A single histidine, set in a glycine-rich loop beside a helix, marks the site studied here. The target is a death-on-curing family toxin of a type II toxin-antitoxin system from Candidatus Roizmanbacteria, and the binder is an antibody Fv. None of these binders was made or tested; structures and binding effects alike are predictions.

Target: MGKPFRILQTNKKEIVVINLSLEQILLIHEDQINSYGGSHGLQDVALFESAVYRSHATFGGIDLYPSIYEKAGALVHSLLLNHPFVDGNKRTAMASMLVFLEINGYLFSATQKELVKTALSIENKKWNIKQISLWLQKHSKKIRR

Starting binder: VH: QVQLVQSGAEVKKPGSSVKVSCKASGGTLSAYGVSWVRQAPGQGLEWMGWIVPISGQKNYAQKFQGRVIITADESSNTAYMELNSLKSEDTAVYYCAKKFTKLIIRPGSITFRYEVIWGQGTMVTVSS VL: DIVLTQTPLSLPVSLGDQASISCRSSQSVSKYLLSDSAHWYLQKPGQSPKLLIYKSSYRASGVPDRFSGSGSGTDFTLKISRVEAEDLGVYFCSQTDSSNIITFGAGTKLELK

Predicted complex (target, then binder):
């Protein structure tokens, strides 16, 4: 398959969600450790796989997290709560969420202070996936190509 | 493009210390690790240690533990390697190297690029 | 402590030959680290090392496609499909462990017969 054609059409059933692979999230983790320090390593493979695939979940063939913002919310929530890495779980979860939005054509904007506060709120179970989704929607806009 | 420029060659007596500098230009040193690697004449590459300048996290190779001090100064964009109690066996070219991963994000795709930039090397000669 | 064993230590070739260099690790790096693999460098006389292959099989920017890497676990291979004069020099493999400790192989000198 060649380069993906840009999704400029307004027909939503032609929009393809691009999910991060296990490998891509591991590369994001490696980048966070190399950039900011900590130890490399995945301490629980099953929790990692579960967290990554949560946003893909279906029931009766229907997405449990149908919007891009709900999928991003499920991804970050599960990575933070499952804590699958030796180090850098918070950074990796937040970065993965942001990368997921960007590859799906959404530009996210928030201050570093807001990002830290939100990560703590999710980790302390003060925010559920719906609340994360609404926060992401508030801070994002769709990129027209 | 980031470049790493190292301090000049040095001649030292046994028992003394040397401090080699590695200054980044065309970019910042602060993120991504900086390694120090040496190469004795006619020999292979020997990793000495690593620092992440923004966090200050560092590790040393076991062989150099207790003799090497690796530091970074973000304000001058410079990393340093100090080797104490020099012996003739420490005669080598000393390199700094910076490695990092670049994320390239486009609509519909993500690509990772791994890069390593090396300094030009600093010859340190230890002779009586 | 990871030990990397390169073979051969010297590889005489004619231009246009295929070349193959082996790197064996004393320990299997975790399969769950994407960087749990060998990196390959070329050092030409009087120059700093240059990255050729990272994570066993990915070519660094600007590296010709005649270079390929493969392997996993403890056994890694660098291949050059057609050796050119600019490929002569010393090839090093390296690995990084989970604590960012780096080990280099002893090197393989690629030289003309």
């Amino acid at each position: 398959m060649g380069k993906p054609f840009r999704i400029l059409q307004t027909n939503k059933k032609e929009i393809v969600v691009i999910n991060l692979s296990l490998e891509q999230i591991l590369l994001i983790h490696e980048d966070q450790i190399n950039s900011y320090g900590g130890s490399h390593g995945l301490q629980d493979v099953a929790l990692f796989e579960s967290a990554v695939y949560r946003s893909h979940a279906t029931f009766g063939g229907i997405d449990l997290y149908p919007s891009i913002y709900e999928k991003a919310g499920a991804l970050v929530h599960s990575l933070l709560l499952n804590h699958p890495f030796v180090d850098g779980n918070k950074r990796t979860a937040m970065a993965s969420m942001l990368v997921f939005l960007e590859i799906n054509g959404y530009l996210f904007s928030a201050t570093q202070k807001e990002l830290v506060k939100t990560a703590l709120s999710i980790e302390n179970k003060k925010w559920n996936i719906k609340q994360i989704s609404l926060w992401l929607q508030k801070h994002s806009k769709k990129i027209r190509r | 493009q980031v470049q790493l420029v190292q301090s000049g060659a040095e001649v030292k007596k046994p028992g003394s210390s040397v401090k080699v500098s590695c200054k980044a230009s065309g970019g910042t040193l602060s993120a991504y690790g900086v390694s120090w690697v040496r190469q004795a004449p006619g020999q292979g590459l020997e990793w000495m240690g690593w620092i992440v300048p923004i966090s200050g996290q560092k590790n040393y190779a076991q062989k150099f533990q207790g003799r090497v001090i690796i530091t970074a100064d973000e304000s001058s964009n410079t990393a340093y390697m100090e080797l104490n109690s020099l012996k003739s066996e420490d005669t080598a070219v000393y390199y700094c190297a910076k490695k990092f991963t670049k994320l390239i994000i486009r609509p519909g795709s993500i690509t990772f690029r791994y890069e390593v930039i090396w300094g030009q090397g600093t010859m340190v000669t230890v002779s009586s | 402590d990871i030990v990397l064993t390169q073979t051969p230590l010297s590889l005489p070739v004619s231009l246009g030959d295929q070349a193959s260099i082996s790197c064996r690790s004393s320990q299997s790096v975790s399969k769950y680290l994407l960087s749990d693999s060998a990196h390959w460098y070329l050092q030409k006389p009087g120059q700093s090392p240059k990255l050729l292959i990272y994570k066993s099989s990915y070519r660094a920017s600007g590296v010709p496609d005649r270079f390929s890497g493969s392997g996993s676990g403890t056994d890694f291979t660098l291949k050059i499909s057609r050796v050119e004069a600019e490929d002569l020099g010393v090839y090093f493999c390296s690995q990084t462990d989970s604590s960012n400790i780096i080990t280099f192989g002893a090197g393989t000198k690629l030289e003309l017969k």

H: and L: mark the antibody's heavy and light chains, each numbered sequentially; unprefixed residues are the target's. Each candidate is built on the incumbent, the best design so far, and compared with it. The starting binder has no reliably modelled position on the target.

## Candidate 1

Problem: Consider lysine in place of H:Gly33 and alanine in place of L:Ser98, neither with known contacts. Does this raise, lower or preserve predicted binding?

Solution: It lowers it. Placement remains uncertain, so contacts cannot say why.

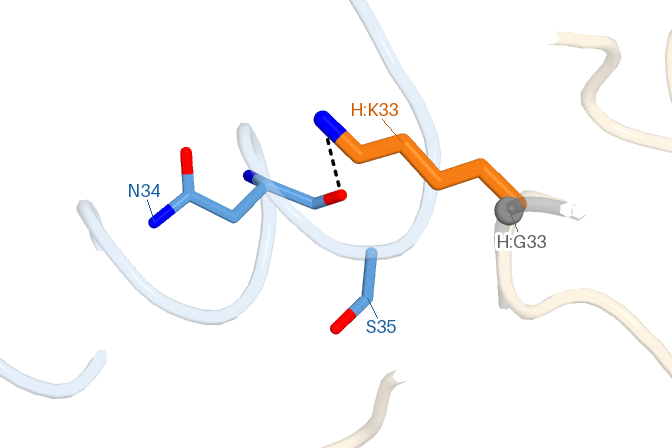
Lysine in place of H:Gly33 near Asn34 and Ser35, with the old binder overlaid on the new pose (old side chain gray, new orange, target blue). The close-ups each come from a single predicted structure, whose polar contacts are dashed; only those that persist from model to model count as bonds in the text.

## Candidate 2

Problem: Is glutamine in place of H:Gly108, with valine in place of L:Tyr32, a predicted upgrade over the incumbent?

Solution: No, a downgrade. Neither design docks convincingly enough to explain it.

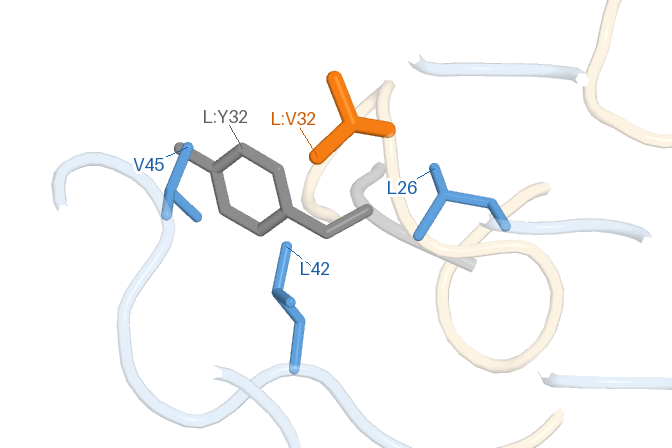
Valine in place of L:Tyr32, with Leu26, Leu42 and Val45.

## Candidate 3

Problem: What do tyrosine in place of H:Thr101 and isoleucine in place of H:Phe112, both in CDR-H3, do to predicted affinity?

Solution: They lower it, again without dependable contacts to interpret.

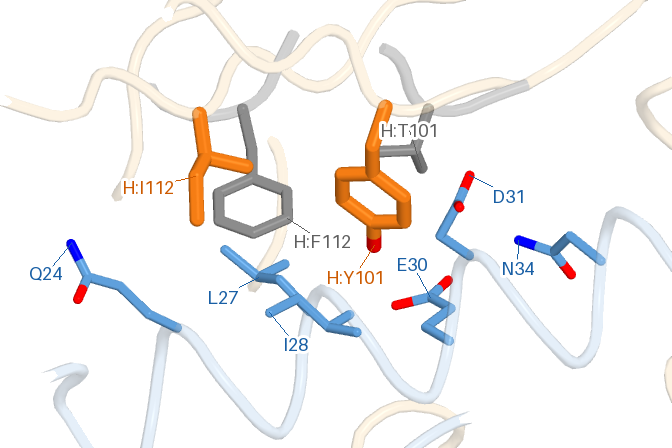
Tyrosine at H:101 and isoleucine at H:112, with Leu27, Ile28 and Asp31.

## Candidate 4

Problem: Consider isoleucine in place of H:Thr101 and asparagine in place of L:Ser35, whose contacts are also unknown. Does predicted binding rise, fall or hold?

Solution: It rises, and both replacements are kept. A credible pose appears, with H:Ile101 against Leu27 and Asp31 and its backbone hydrogen-bonded to Asp31. L:Asn35 makes no lasting contact. Added nonpolar surface may seat CDR-H3 on the helix, though neither replacement is tried alone.

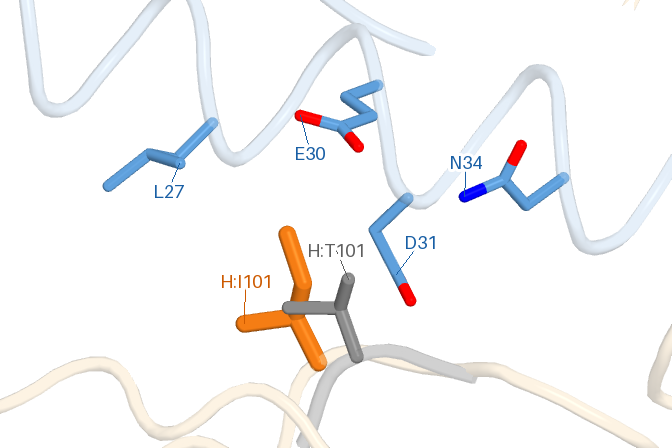
Isoleucine in place of H:Thr101, with Leu27, Glu30 and Asp31.

## Candidate 5

Problem: H:Phe112 rests on Gln24, Leu27 and Ile28. Is serine in its place a predicted upgrade?

Solution: No, a steep downgrade, and the pose becomes uncertain. A small polar side chain probably cannot cover this largely greasy helix face.

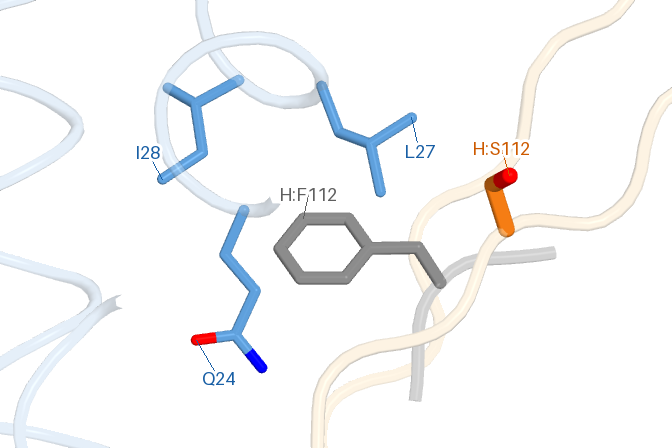
Serine in place of H:Phe112, with Gln24, Leu27 and Ile28.

## Candidate 6

Problem: H:Ile101 meets Leu27 and Asp31, beside the patch under H:Phe112. What do valine in place of H:Ile101 and isoleucine in place of H:Phe112 do to predicted affinity?

Solution: They lower it sharply, leaving no reliable pose. Both shrink side chains on the same helix, and either could be responsible.

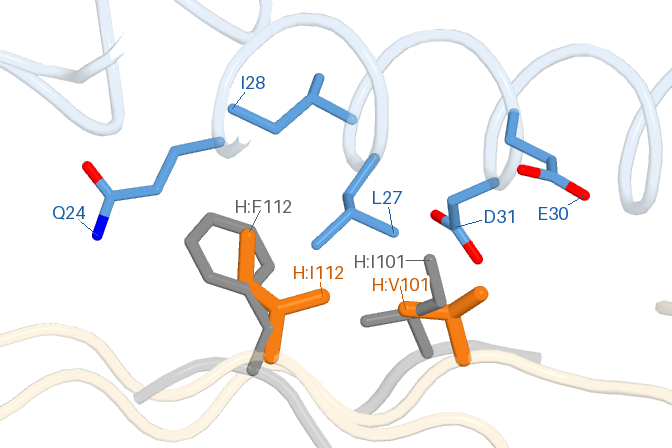
Valine at H:101 and isoleucine at H:112, with Leu27, Ile28 and Asp31.

## Candidate 7

Problem: H:Leu103 grazes Val99, and L:Tyr58 grazes Glu23. Consider aspartate and isoleucine in their respective places. Is predicted binding raised, lowered or preserved?

Solution: It is greatly lowered, and the docking turns doubtful. Charge beside nonpolar Val99 may be costly, but the lost tyrosine could also matter.

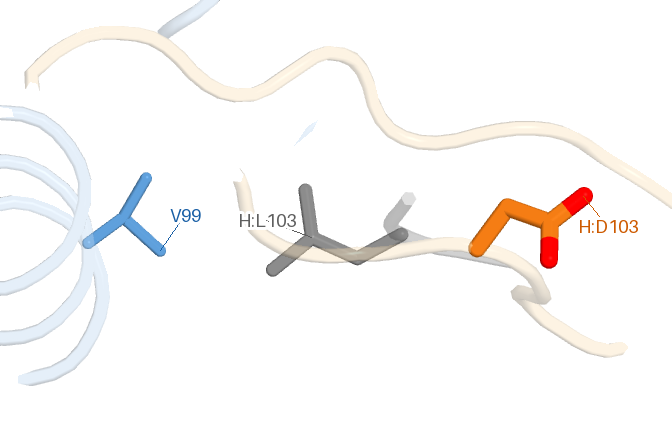
Aspartate in place of H:Leu103 near Val99, overlaid on the earlier pose.

## Candidate 8

Problem: H:Tyr32, in CDR-H1, brushes Asn34 and Ser35. Is asparagine in its place a predicted upgrade?

Solution: No, a sideways move, so the incumbent stays. H:Asn32 hydrogen-bonds to Ser35, and H:Pro107 gains contact with Gly105. The new bond may merely replace bonds to water.

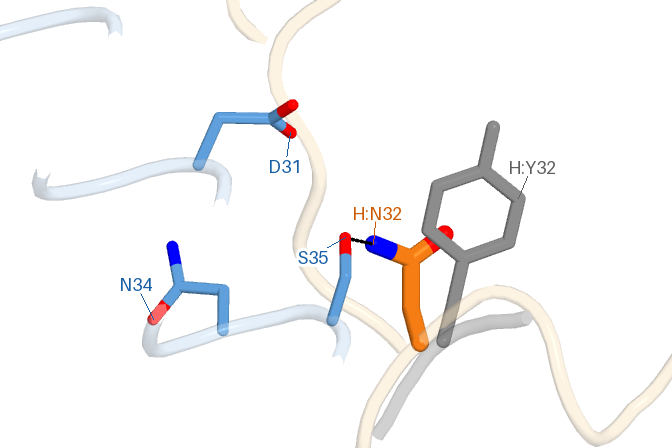
Asparagine in place of H:Tyr32, with Asp31, Asn34 and Ser35.

## Candidate 9

Problem: What does leucine in place of H:Phe112, which covers Gln24, Leu27 and Ile28, do to predicted affinity?

Solution: It lowers it sharply, and no clear pose survives. Since leucine and serine both fail, the position seems to need the ring's size or flatness, beyond hydrophobicity alone.

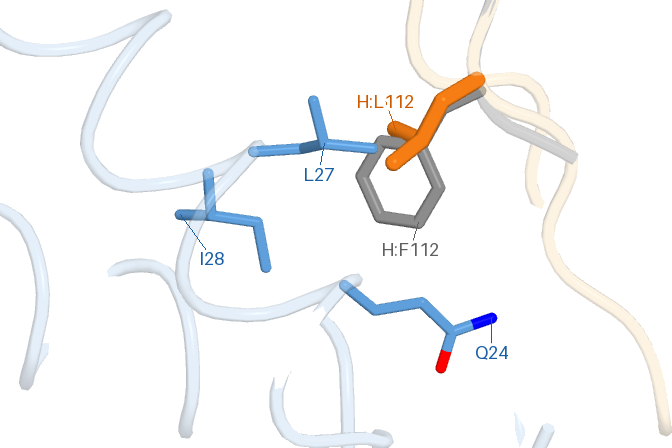
Leucine in place of H:Phe112, with Gln24, Leu27 and Ile28.

## Candidate 10

Problem: Consider isoleucine in place of H:Leu103, which just reaches Val99. Does it raise, lower or preserve predicted binding?

Solution: It raises it and is kept. H:Ile103 lightly touches Ile28 and Asp31, too little to explain the gain. Branching nearer the backbone may steady the loop.

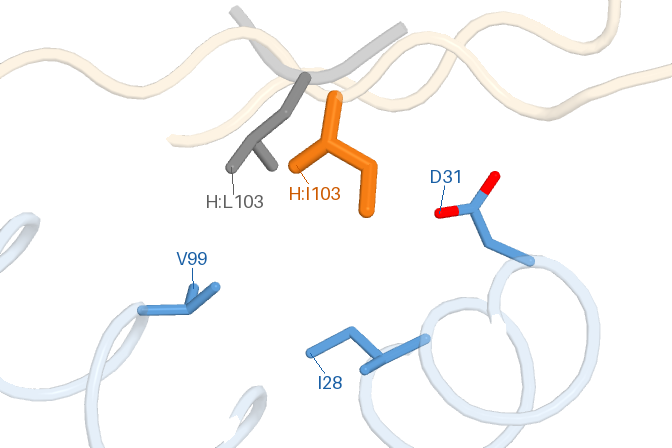
Isoleucine in place of H:Leu103, with Ile28, Asp31 and Val99.

## Candidate 11

Problem: H:Ile105 lies against Val99, Glu102 and Ile103 on a second helix. Is valine in its place a predicted upgrade?

Solution: Yes, and it joins the incumbent. The same three contacts persist, leaving the reason open; the shorter side chain may fit more easily.

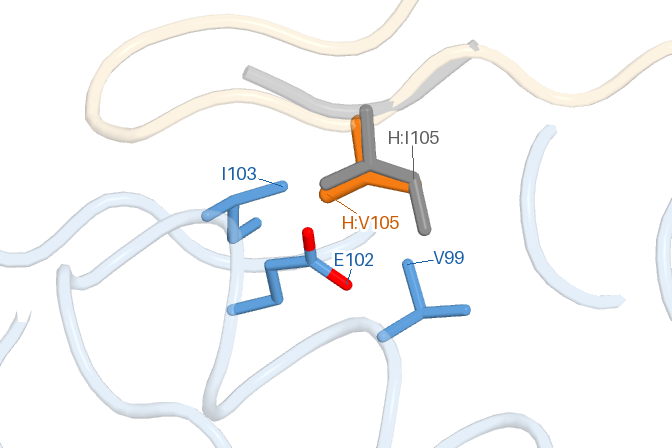
Valine in place of H:Ile105, with Val99, Glu102 and Ile103.

## Candidate 12

Problem: H:Val105 and H:Phe112 rest on the Val99 and Leu27 helices, respectively. What do phenylalanine in place of H:Val105 and leucine in place of H:Phe112 do to predicted affinity?

Solution: They lower it greatly, and placement becomes unreliable. Leucine at H:112 is already damaging alone, so this says little about a ring at H:105.

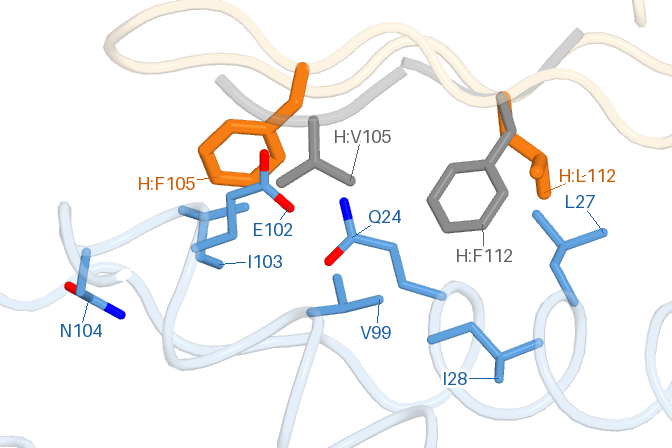
Phenylalanine at H:105 and leucine at H:112, overlaid on the earlier pose, with Leu27, Ile28, Val99 and Ile103.

## Candidate 13

Problem: Consider phenylalanine in place of H:Ile110, which contacts the target's Ile103. Does predicted binding rise, fall or hold?

Solution: It rises, and the replacement stays. H:Phe110 spans Gln24, Ile28 and Val99, while H:Tyr32 settles against Asn34. H:Phe112 gives up Gln24 and Ile28, and H:Ile101 leaves Leu27. Bridging two helices with one ring apparently outweighs those losses.

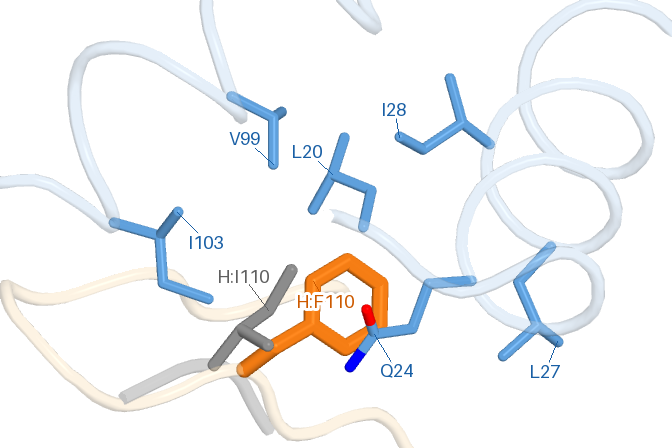
Phenylalanine in place of H:Ile110, with Gln24, Ile28, Val99 and Ile103.

## Candidate 14

Problem: H:Tyr32 now hydrogen-bonds to Asp31 and leans on Asn34; H:Pro107 meets Gly105 and Ile143. Is asparagine in place of H:Tyr32, with isoleucine in place of H:Pro107, a predicted upgrade?

Solution: Yes, and both carry forward. H:Asn32 bonds to Ser35 instead, and H:Ile107 keeps proline's partners, perhaps covering them better. Asparagine's earlier neutral result points toward the isoleucine, but the background has changed, so credit is uncertain.

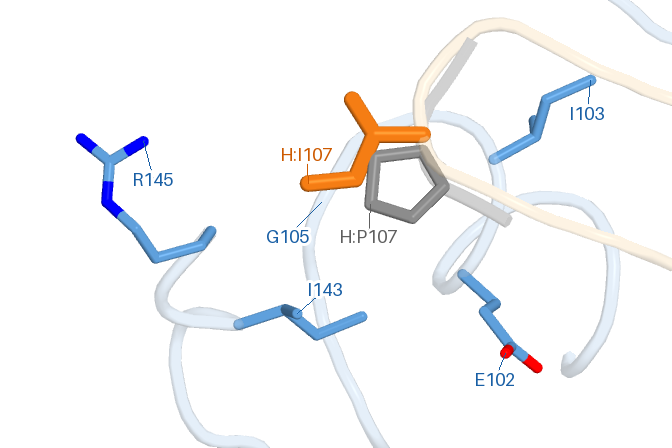
Isoleucine in place of H:Pro107, with Gly105 and Ile143.

## Candidate 15

Problem: H:Gln57, in CDR-H2, touches Gly37 and hydrogen-bonds to the Gly38 backbone. What does lysine in its place do to predicted affinity?

Solution: It lowers it. Lysine keeps Gly37 but loses the bond and lies near Arg91, where like charges probably repel. H:Val52 also leaves Gly37, although H:Ser55 gains a bond to the Tyr36 backbone.

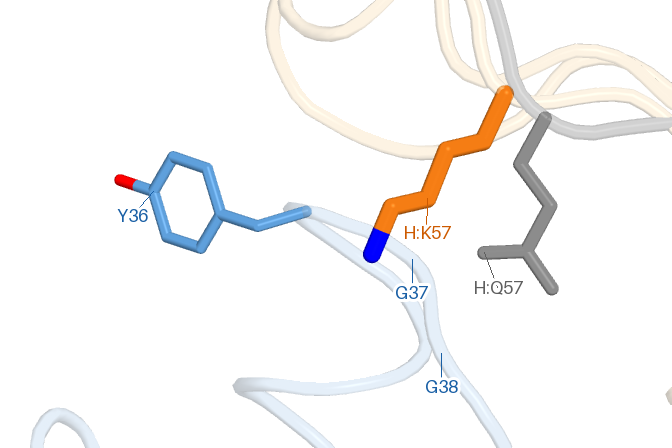
Lysine in place of H:Gln57, with Tyr36, Gly37 and Gly38.

## Candidate 16

Problem: H:Ile101 contacts Glu30 and Asp31; H:Gly108 shares a backbone hydrogen bond with the target's Ile103. Consider methionine and lysine in their respective places. Is predicted binding raised, lowered or preserved?

Solution: It is lowered. Both keep those contacts, with H:Met101 adding Leu27 and H:Lys108 adding Ile18. H:Ile103 and H:Phe110 also reach Leu27, and H:Asn32 gains a backbone bond to Ser35. However, the salt bridge from H:Lys99 to Glu30 disappears, which may outweigh these additions.

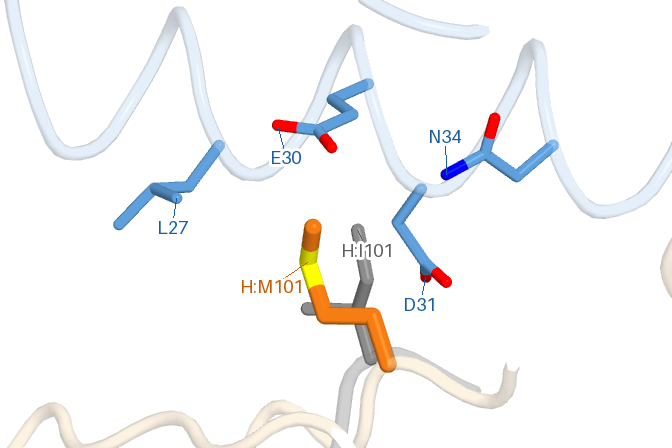
Methionine in place of H:Ile101, with Leu27, Glu30 and Asp31.

## What the target wants

Candidate 14 is the best design, with a confidently modelled interface and far better predicted binding than the start. It carries H:Asn32, H:Ile101, H:Ile103, H:Val105, H:Ile107, H:Phe110 and L:Asn35.

Final binder: VH: QVQLVQSGAEVKKPGSSVKVSCKASGGTLSANGVSWVRQAPGQGLEWMGWIVPISGQKNYAQKFQGRVIITADESSNTAYMELNSLKSEDTAVYYCAKKFIKIIVRIGSFTFRYEVIWGQGTMVTVSS VL: DIVLTQTPLSLPVSLGDQASISCRSSQSVSKYLLNDSAHWYLQKPGQSPKLLIYKSSYRASGVPDRFSGSGSGTDFTLKISRVEAEDLGVYFCSQTDSSNIITFGAGTKLELK

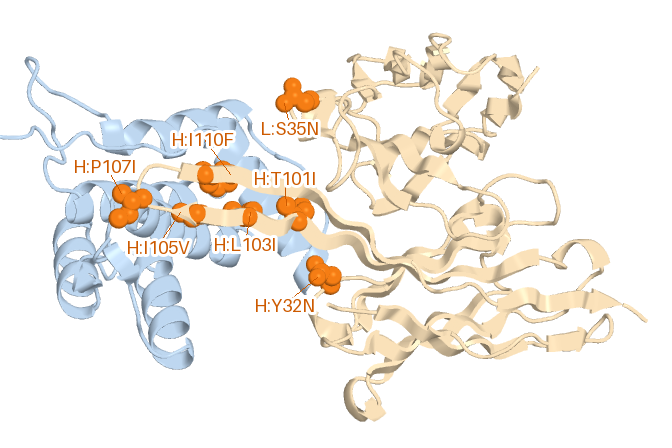
The final complex, with the target pale blue, the binder pale orange and changed side chains as orange spheres.

The predictions favor a largely nonpolar CDR-H3 across two helices. Aromatic rings suit H:110, between Gln24, Ile28 and Val99, and H:112, over Leu27. Branched aliphatic side chains fit around them: isoleucine at H:101 on Glu30 and Asp31, at H:103 on Ile28 and at H:107 on Ile143, with the smaller valine at H:105 against Val99, Glu102 and Ile103.

Polar contacts complete the model, though most are never probed alone. Glu30 takes salt bridges from H:Lys99 and L:Lys55 and a hydrogen bond from H:Tyr114. Neutral amides serve the glycine-rich loop and its approach: H:Asn32 at Ser35, H:Gln57 at Gly38, and L:Asn100 at Gly38 and the distinctive His40.

The predictions argue against shrinking H:Phe112 or placing positive charge at H:57 and, more tentatively, against an acid at H:103 or extra packing bought at the cost of a Glu30 salt bridge.